# A minibinder against a Pseudoalteromonas antioxidant-domain protein

The target was a Pseudoalteromonas protein containing an alkyl hydroperoxide reductase subunit C/thiol-specific antioxidant domain.

Target sequence: MIKRRINTAFIGAICLSIAACGTTESNTPNPTYETYIGVGETFKHTHFQDISGRKIDLTQQAGNKLIILFATWCSDSKRTFSELNASPLVNDDTLTILAIGREENSNSLAEFAKNYRVTVPLITDEDRKIYSQYANKGIPRLILLDENNRVVKTLIGESGNIIEQITWN

Starting minibinder, 68 residues: QPFPLPPADEYDLDDYYDAYHRRLYRRRIRAALRRGDVAAALAIQEQYEEEEAEWQQQRQQRRQQRQQ

Co-folded model of the target and the binder:
């Protein structure tokens, strides 16, 4: 019965190209997404205050850093934190992880931390001033820094398996 | 060995942030000791103790203000 129904979308409802999609390469930039910081450039922000009020100075931290730009309502952001929590990265003593909530306030970030059990520092960016220096749109954005705060890799986390791409090699 | 996530009813944001900040300082101290710089390690420890004391005082003041 159902098998007789071919989508009438003779239009391109061949969107069945769906079957052709399988996976999205997360390292391949979307032409409409722009990233304003590239490999080898020094990260522009070094001093942060997290939602608890504690200050963090990246210039004092040894080792690699992972900066996550996200929003609490975004399913891709939620998935990224779920994958991060299940990974060894959250407990890696050689790695500093910070997450910046694009257009988020302290209350929304605190609620998100409880709901998704986020154990890394969350930082507000209510006016989008931090995010806008690194990207035009799209979340989550992951920026991998070396010990000197130079960019090693940038990722757009709109597809799964983002944790496997978080490497400094 | 990934550790299990805390149950939601046992999640305390202040505890995790306190632990994370202690870990950041411990990492800096270990790096100084690896290069043999005992003076830097002691200075970093003193900085941690001063900042932690100021932080706990500020946290207590905010909790008192919220009770008004």
């Amino acid at each position: 019965m159902i098998k007789r129904r071919i989508n009438t979308a003779f239009i391109g409802a061949i969107c069945l190209s769906i079957a052709a999609c399988g996976t999205t390469e997360s390292n391949t930039p979307n032409p409409t997404y722009e990233t304003y910081i590239g490999v080898g450039e020094t990260f522009k922000h070094t001093h942060f205050q997290d939602i608890s009020g504690r200050k963090i100075d990246l210039t004092q931290q040894a080792g690699n850093k992972l900066i996550i730009l996200f929003a609490t309502w975004c399913s891709d952001s939620k998935r990224t934190f779920s994958e991060l929590n299940a990974s060894p990265l959250v407990n890696d003593d050689t790695l500093t992880i910070l997450a910046i909530g694009r257009e988020e306030n302290s209350n929304s970030l605190a609620e998100f931390a409880k709901n998704y059990r986020v154990t890394v520092p969350l930082i507000t960016d209510e006016d989008r001033k931090i995010y806008s220096q690194y990207a035009n749109k799209g979340i989550p954005r992951l920026i991998l820094l070396d010990e000197n705060n130079r960019v090693v890799k940038t990722l757009i986390g709109e597809s799964g398996n983002i944790i496997e791409q978080i490497t400094w090699n | 060995q990934p550790f299990p996530l805390p149950p939601a009813d046992e999640y305390d944001l202040d505890d995790y942030y306190d632990a994370y900040h202690r870990r950041l300082y411990r990492r800096r101290i270990r790096a100084a000791l690896r290069r043999g710089d005992v003076a830097a390690a002691l200075a970093i420890q003193e900085q941690y103790e001063e900042e932690e004391a100021e932080w706990q005082q500020q946290r207590q003041q905010r909790r008192q203000q919220r009770q008004q």

The site comprised three target segments: Asp50 to Ala62, Asn85 to Ile97, and Ala110 to Leu122. The binder met them with an N-terminal loop and two helices. Every structure and binding effect described here was computed rather than measured. Each candidate carried mutations in the binder and was compared with the reference, the best design up to that point.

## The N-terminal loop and the surroundings of target Arg54

The first candidate was L5I+E52D. Binder Leu5 had no steady target contact, while Glu52 formed a salt bridge with target Arg54. The variant was predicted to bind more strongly and became the reference. Ile5 lay against target Asn85 and Arg117, and the shorter Asp52 kept the bridge. Either the new loop packing or altered bridge geometry may have helped.

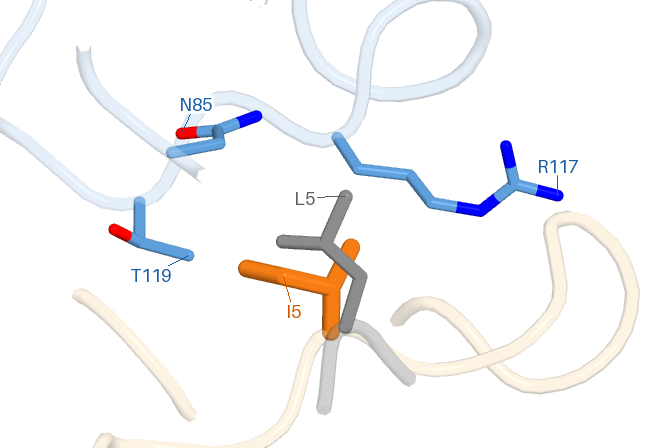
L5I beside target Asn85, Arg117 and Thr119, with the old side chain gray, the new one orange and target residues blue. Each close-up shows one of several predicted models, with close polar atoms joined by dashes; only those that persist from model to model count as bonds in the text.

P2H replaced a loop proline that grazed target Asn91. The sequence bound about as tightly in the prediction, so the reference stood. His2 found no lasting partner, suggesting that this position contributed little.

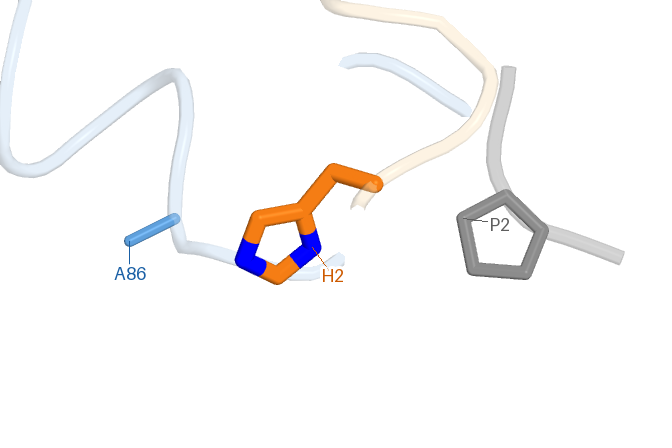
P2H near target Ala86, with the old binder laid onto the new pose.

H21Y changed a first-helix histidine that hydrogen-bonded to target Asp50 and rested against Arg54 and Ile56. Predicted binding persisted essentially unchanged, and histidine was retained. Tyr21 kept the hydrogen bond and contacted target Arg54 and Pro121, so one polar ring apparently could replace another.

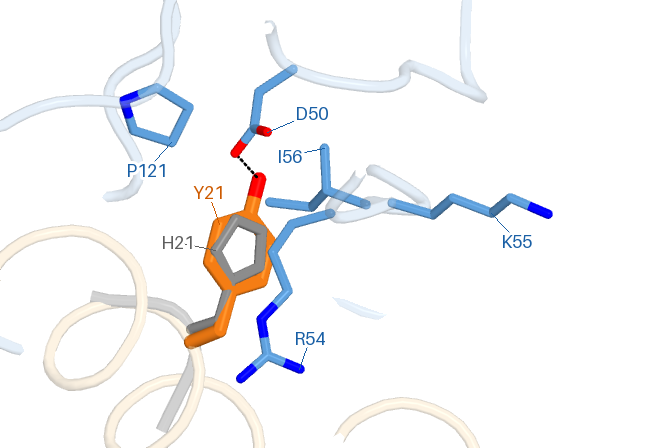
H21Y among target Asp50, Arg54, Ile56 and Pro121.

Q56E placed a charge on the second helix, where glutamine had brushed target Arg54. The mutation was predicted to hinder binding and was dropped. Glu56 made no steady contact despite the nearby positive charge, and binder Trp55 lost a hydrogen bond to target Ser52. Proximity alone evidently did not secure a salt bridge.

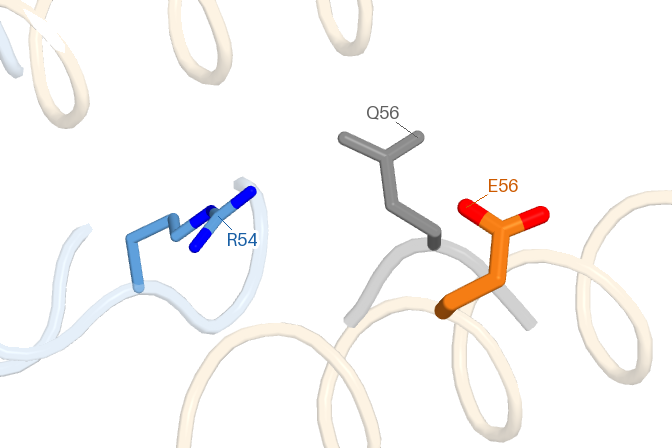
Q56E near target Arg54.

H21E put an acid in place of the histidine lying against target Asp50, Arg54 and Ile56. Computed affinity sank far below that of the reference. No reliable bound arrangement emerged, but repulsion from target Asp50 and loss of ring packing were plausible causes.

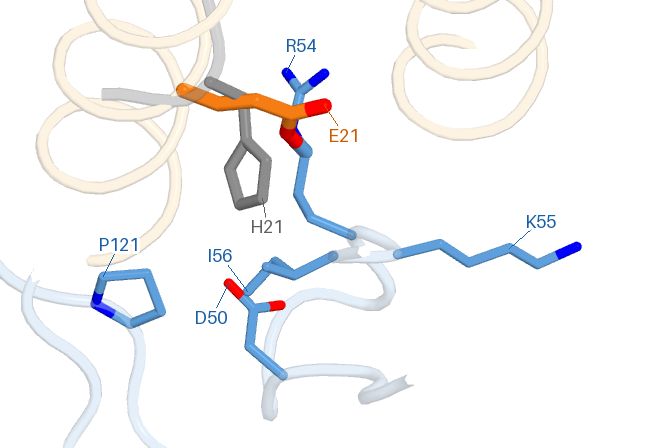
H21E with target Asp50, Arg54, Ile56 and Pro121.

R28I removed a first-helix arginine that hydrogen-bonded to target Gln60 and leaned on both Gln60 and Gln61. The variant was expected to bind about as strongly as the reference and was not adopted. Ile28 still touched both glutamines, suggesting that the charge and hydrogen bond were dispensable.

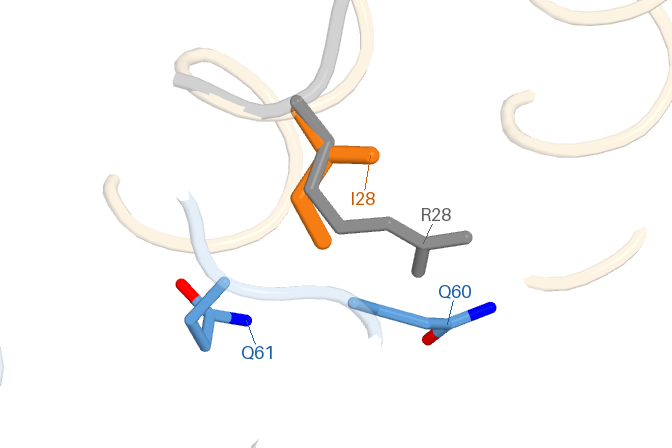
R28I beside target Gln60 and Gln61.

Y48L replaced a second-helix tyrosine in marginal contact with target Arg54. The modelled sequence bound more loosely. Leu48 had no steady target contact, binder Arg22 came close to target Arg54, and binder Trp55 lost a hydrogen bond to target Ser52. The meeting of like charges may have contributed.

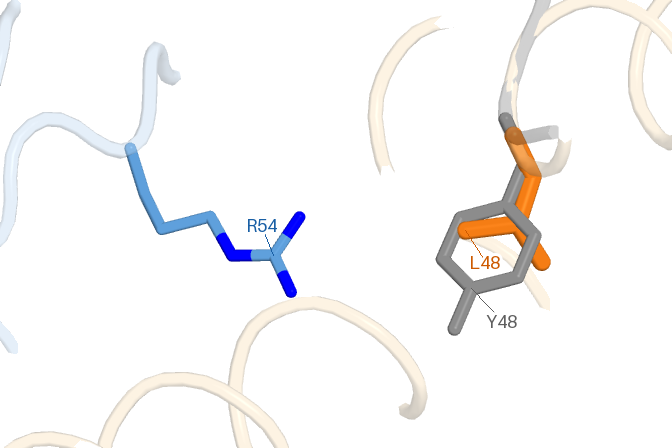
Y48L near target Arg54.

## The face of the first helix

L13I+Y20H altered Leu13, which rested on target Ile51, and Tyr20, which hydrogen-bonded to the backbone of target Ile97 and covered Val120 and Pro121. Predicted binding deteriorated. Ile13 only skimmed the target, His20 kept just the Pro121 contact, and binder His21 lost its hold on target Asp50 and Ile56. Histidine was probably too short to replace the tyrosine's backbone bond, although either mutation could have been responsible.

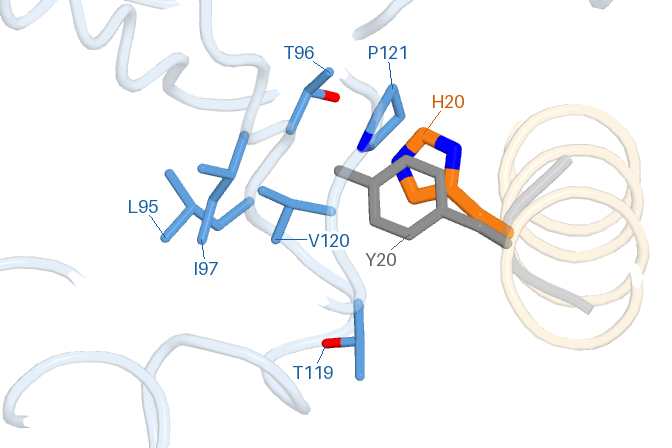
Y20H among target Ile97, Val120 and Pro121.

L13Y+L24Y enlarged two leucines that touched target Ile51 and Gln61, respectively. The pair was predicted to hinder binding severely. Yet Tyr13 formed hydrogen bonds to target Asp50 and the Leu122 backbone, and Tyr24 to the backbone of target Asp57. Meanwhile binder Tyr17 lost its packing with target Ile51 and Ser52, and binder Ile5 with target Asn85. The larger rings may have disturbed the fit by more than their new bonds repaid.

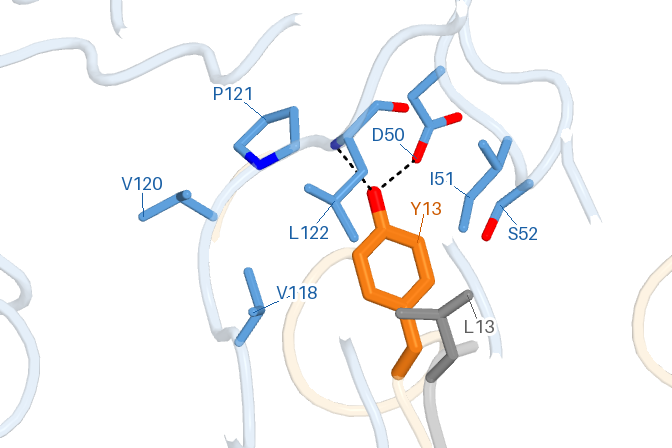
L13Y among target Asp50, Ile51, Ser52 and Leu122.

Y16R+L24M changed the tyrosine on target Thr119 and the leucine on target Gln61. Expected affinity fell below that of the reference. Met24 reached target Ile56 as well as Gln61, whereas Arg16 scarcely met Thr119. Poorer packing at binder position 16 was a reasonable explanation, but neither mutation was tested alone.

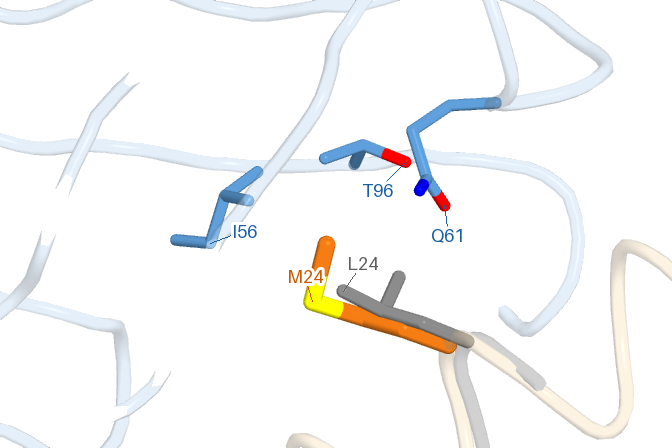
L24M beside target Ile56, Gln61 and Thr96.

Y11E+Y17F replaced two well-connected tyrosines. Loop residue Tyr11 lay against target Ala113, Lys114 and Arg117 and hydrogen-bonded to the Val118 backbone. Tyr17 spanned target Asp50 to Ser52, Val120 and Pro121, and bonded to the backbones of Val120 and Leu122. The variant was computed to bind about as strongly as the reference, which stayed in place. Glu11 had no steady contact, Phe17 packed without the backbone bonds, and binder Ile5 left its partners. The contacts did not explain why these losses cost so little, and the mutations may have offset each other.

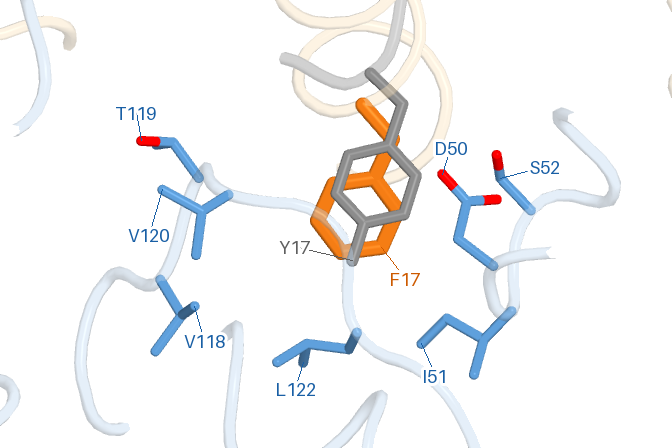
Y17F among target Ile51, Ser52, Thr119, Val120 and Leu122.

Y20L+R28H exchanged the tyrosine bonded to the backbone of target Ile97 and the arginine bonded to target Gln60. The sequence was predicted to bind far more loosely, and it could not be placed on the target with confidence. Because position 28 had tolerated isoleucine, suspicion fell on the loss of Tyr20's ring and hydroxyl, though His28 was not cleared.

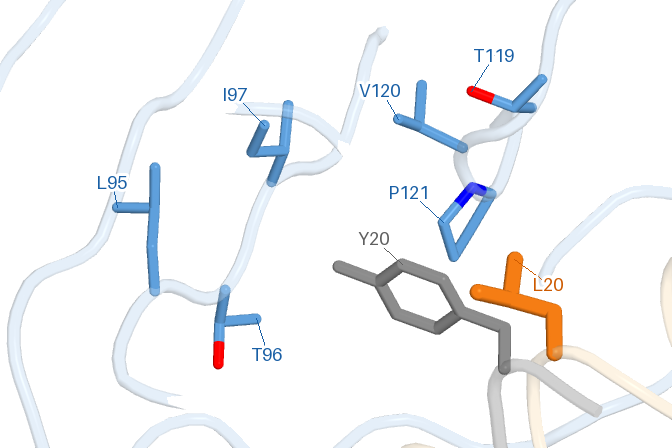
Y20L with target Ile97, Val120 and Pro121.

Y17A cut the tyrosine spanning target Asp50 to Ser52 and Val120 to Leu122 back to a methyl group. Predicted binding improved, and this candidate became the reference. Ala17 only grazed target Ser52 and Arg54, while binder Leu24 took over contact with target Ile56 from His21. Hydrogen bonds from binder His21 to target Asp50 and from binder Trp55 to the target Ser52 side chain disappeared, so neither seemed essential. The ring, for all its contacts, may have crowded the interface.

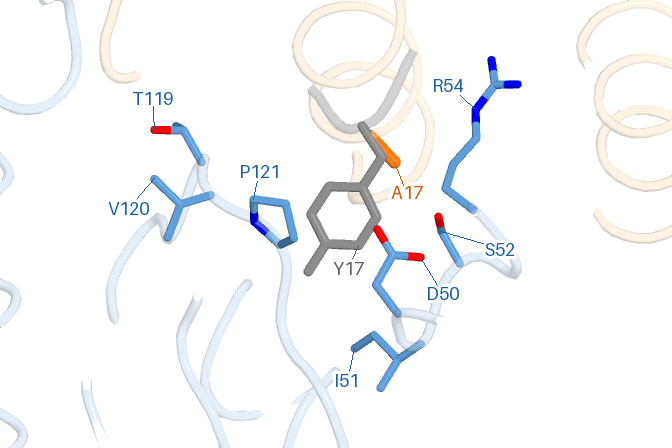
Y17A among target Asp50, Ile51, Ser52, Arg54 and Pro121.

A17W put the largest side chain where alanine had lightly touched target Ser52 and Arg54. The mutation greatly hindered modelled binding. Trp17 settled against target Ile51, Ser52 and Thr119, but binder Tyr11 lost its packing with target Val118, and binder Leu13 with target Ile51. This again suggested that bulk here interfered with neighboring contacts.

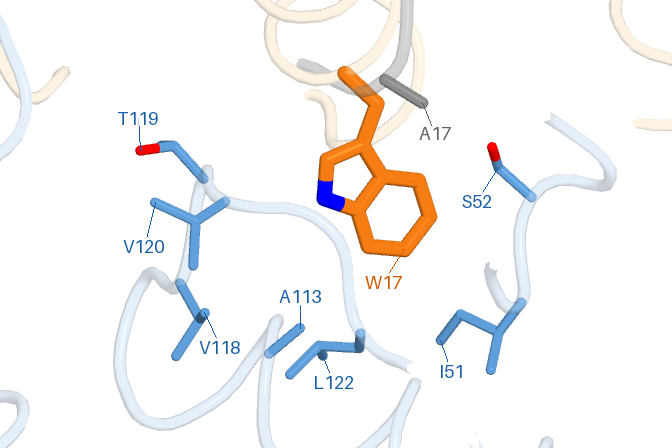
A17W among target Ile51, Ser52 and Thr119.

## The rim and the patch around target Thr119

R62S shortened a second-helix arginine that just reached target Ser52. Predicted affinity dropped below that of the reference. Ser62 had no steady partner, and binder Leu13 gained contact with target Ala110. These changes did not explain the result, although serine's low helix propensity might have mattered.

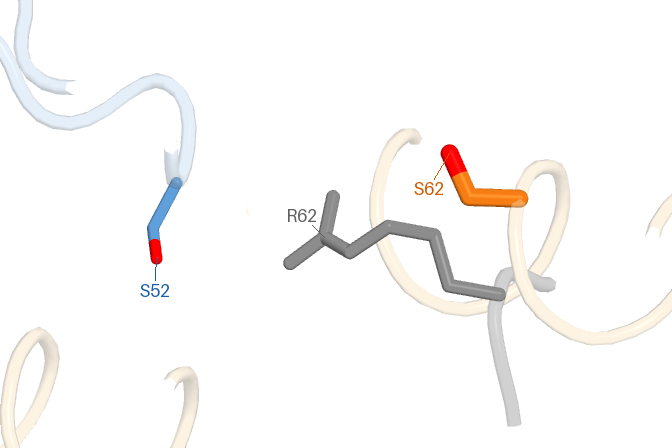
R62S near target Ser52.

A8K lengthened a loop alanine at the fringe of target Lys114 and Arg117. The variant was predicted to bind about as strongly as the reference and was not carried forward. Lys8 lay along target Lys114 and Asn115 and hydrogen-bonded to the latter. Such a bond, if exposed, probably offered little advantage over water.

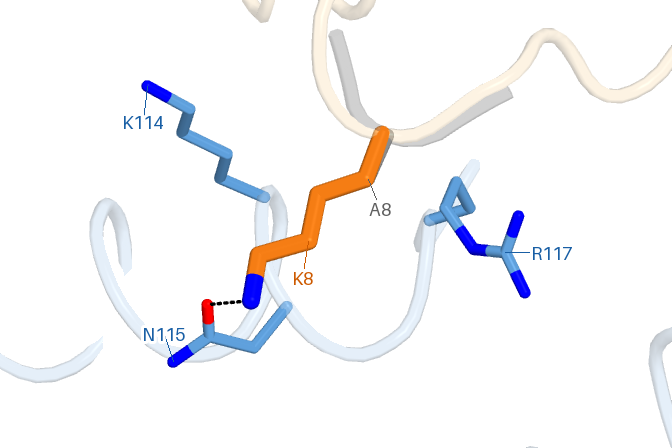
A8K beside target Lys114, Asn115 and Arg117.

Y16V substituted a small, branched side chain for the tyrosine on target Thr119. The sequence bound more tightly in the prediction and became the reference. Val16 kept the contact, and binder Ile5 now reached Thr119 too. The smaller residue may have made room for the loop.

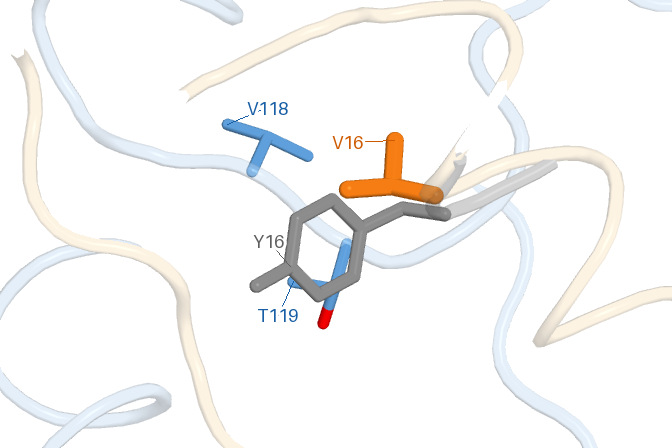
Y16V beside target Val118 and Thr119.

V16L+D52E lengthened both the valine on target Thr119 and the aspartate paired with target Arg54. Computed binding deteriorated sharply. Both contacts survived, binder Asp14 gained a hydrogen bond to target Ser52, and binder Trp55 traded its bond to that serine's backbone for packing. These shifts did not readily explain so large a loss. A preference for shorter side chains fitted the earlier candidates, but the two effects could not be separated.

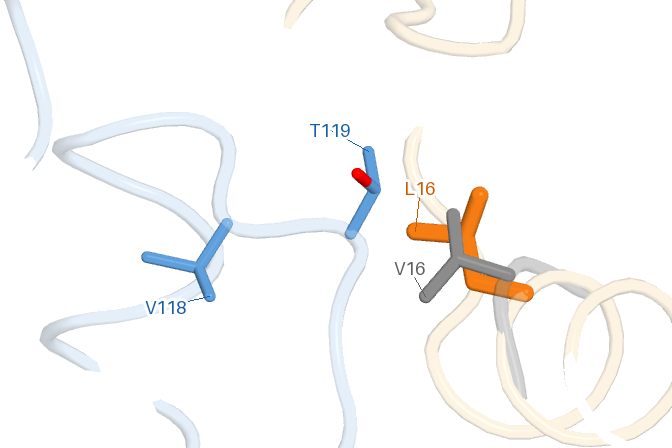
V16L beside target Val118 and Thr119.

## The interface as a whole

The best design carried L5I+Y16V+Y17A+E52D. It was predicted to bind far better than the starting design, and its interface was modelled with confidence.

Final sequence: QPFPIPPADEYDLDDVADAYHRRLYRRRIRAALRRGDVAAALAIQEQYEEEDAEWQQQRQQRRQQRQQ

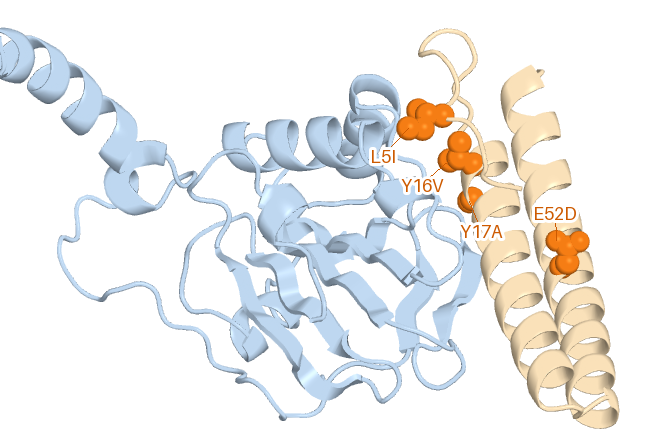
The final complex, with the target pale blue, the binder pale orange and side chains that differ from the start shown as orange spheres.

The predictions favored a first helix with Tyr20 reaching the backbone of target Ile97, a polar ring at position 21 against target Arg54, and leucines at 13 and 24 against target Ile51 and Ile56. Binder Arg23, Arg27 and Arg30, none of them varied, engaged target Asp93 and the nearby backbone. Target Arg54 was held by two binder acids, Asp18 and Asp52, with binder Trp55 alongside. In the loop, Ile5 and Tyr11 lay around target Arg117, although Tyr11 was not shown to be essential.

Small side chains were favored at binder positions 16 and 17, valine and alanine respectively, while positions 2, 8 and 28 tolerated the single mutations tried. The predictions disfavored an acid at 21, tryptophan at 17, and the tested replacements of binder Tyr48, Gln56 and Arg62, faint as their contacts were. On the less certain evidence of paired mutations, they also argued against replacing Tyr20 or placing tyrosines at 13 and 24. Overall, they favored side chains that left room for their neighbors over those that simply touched more of the target.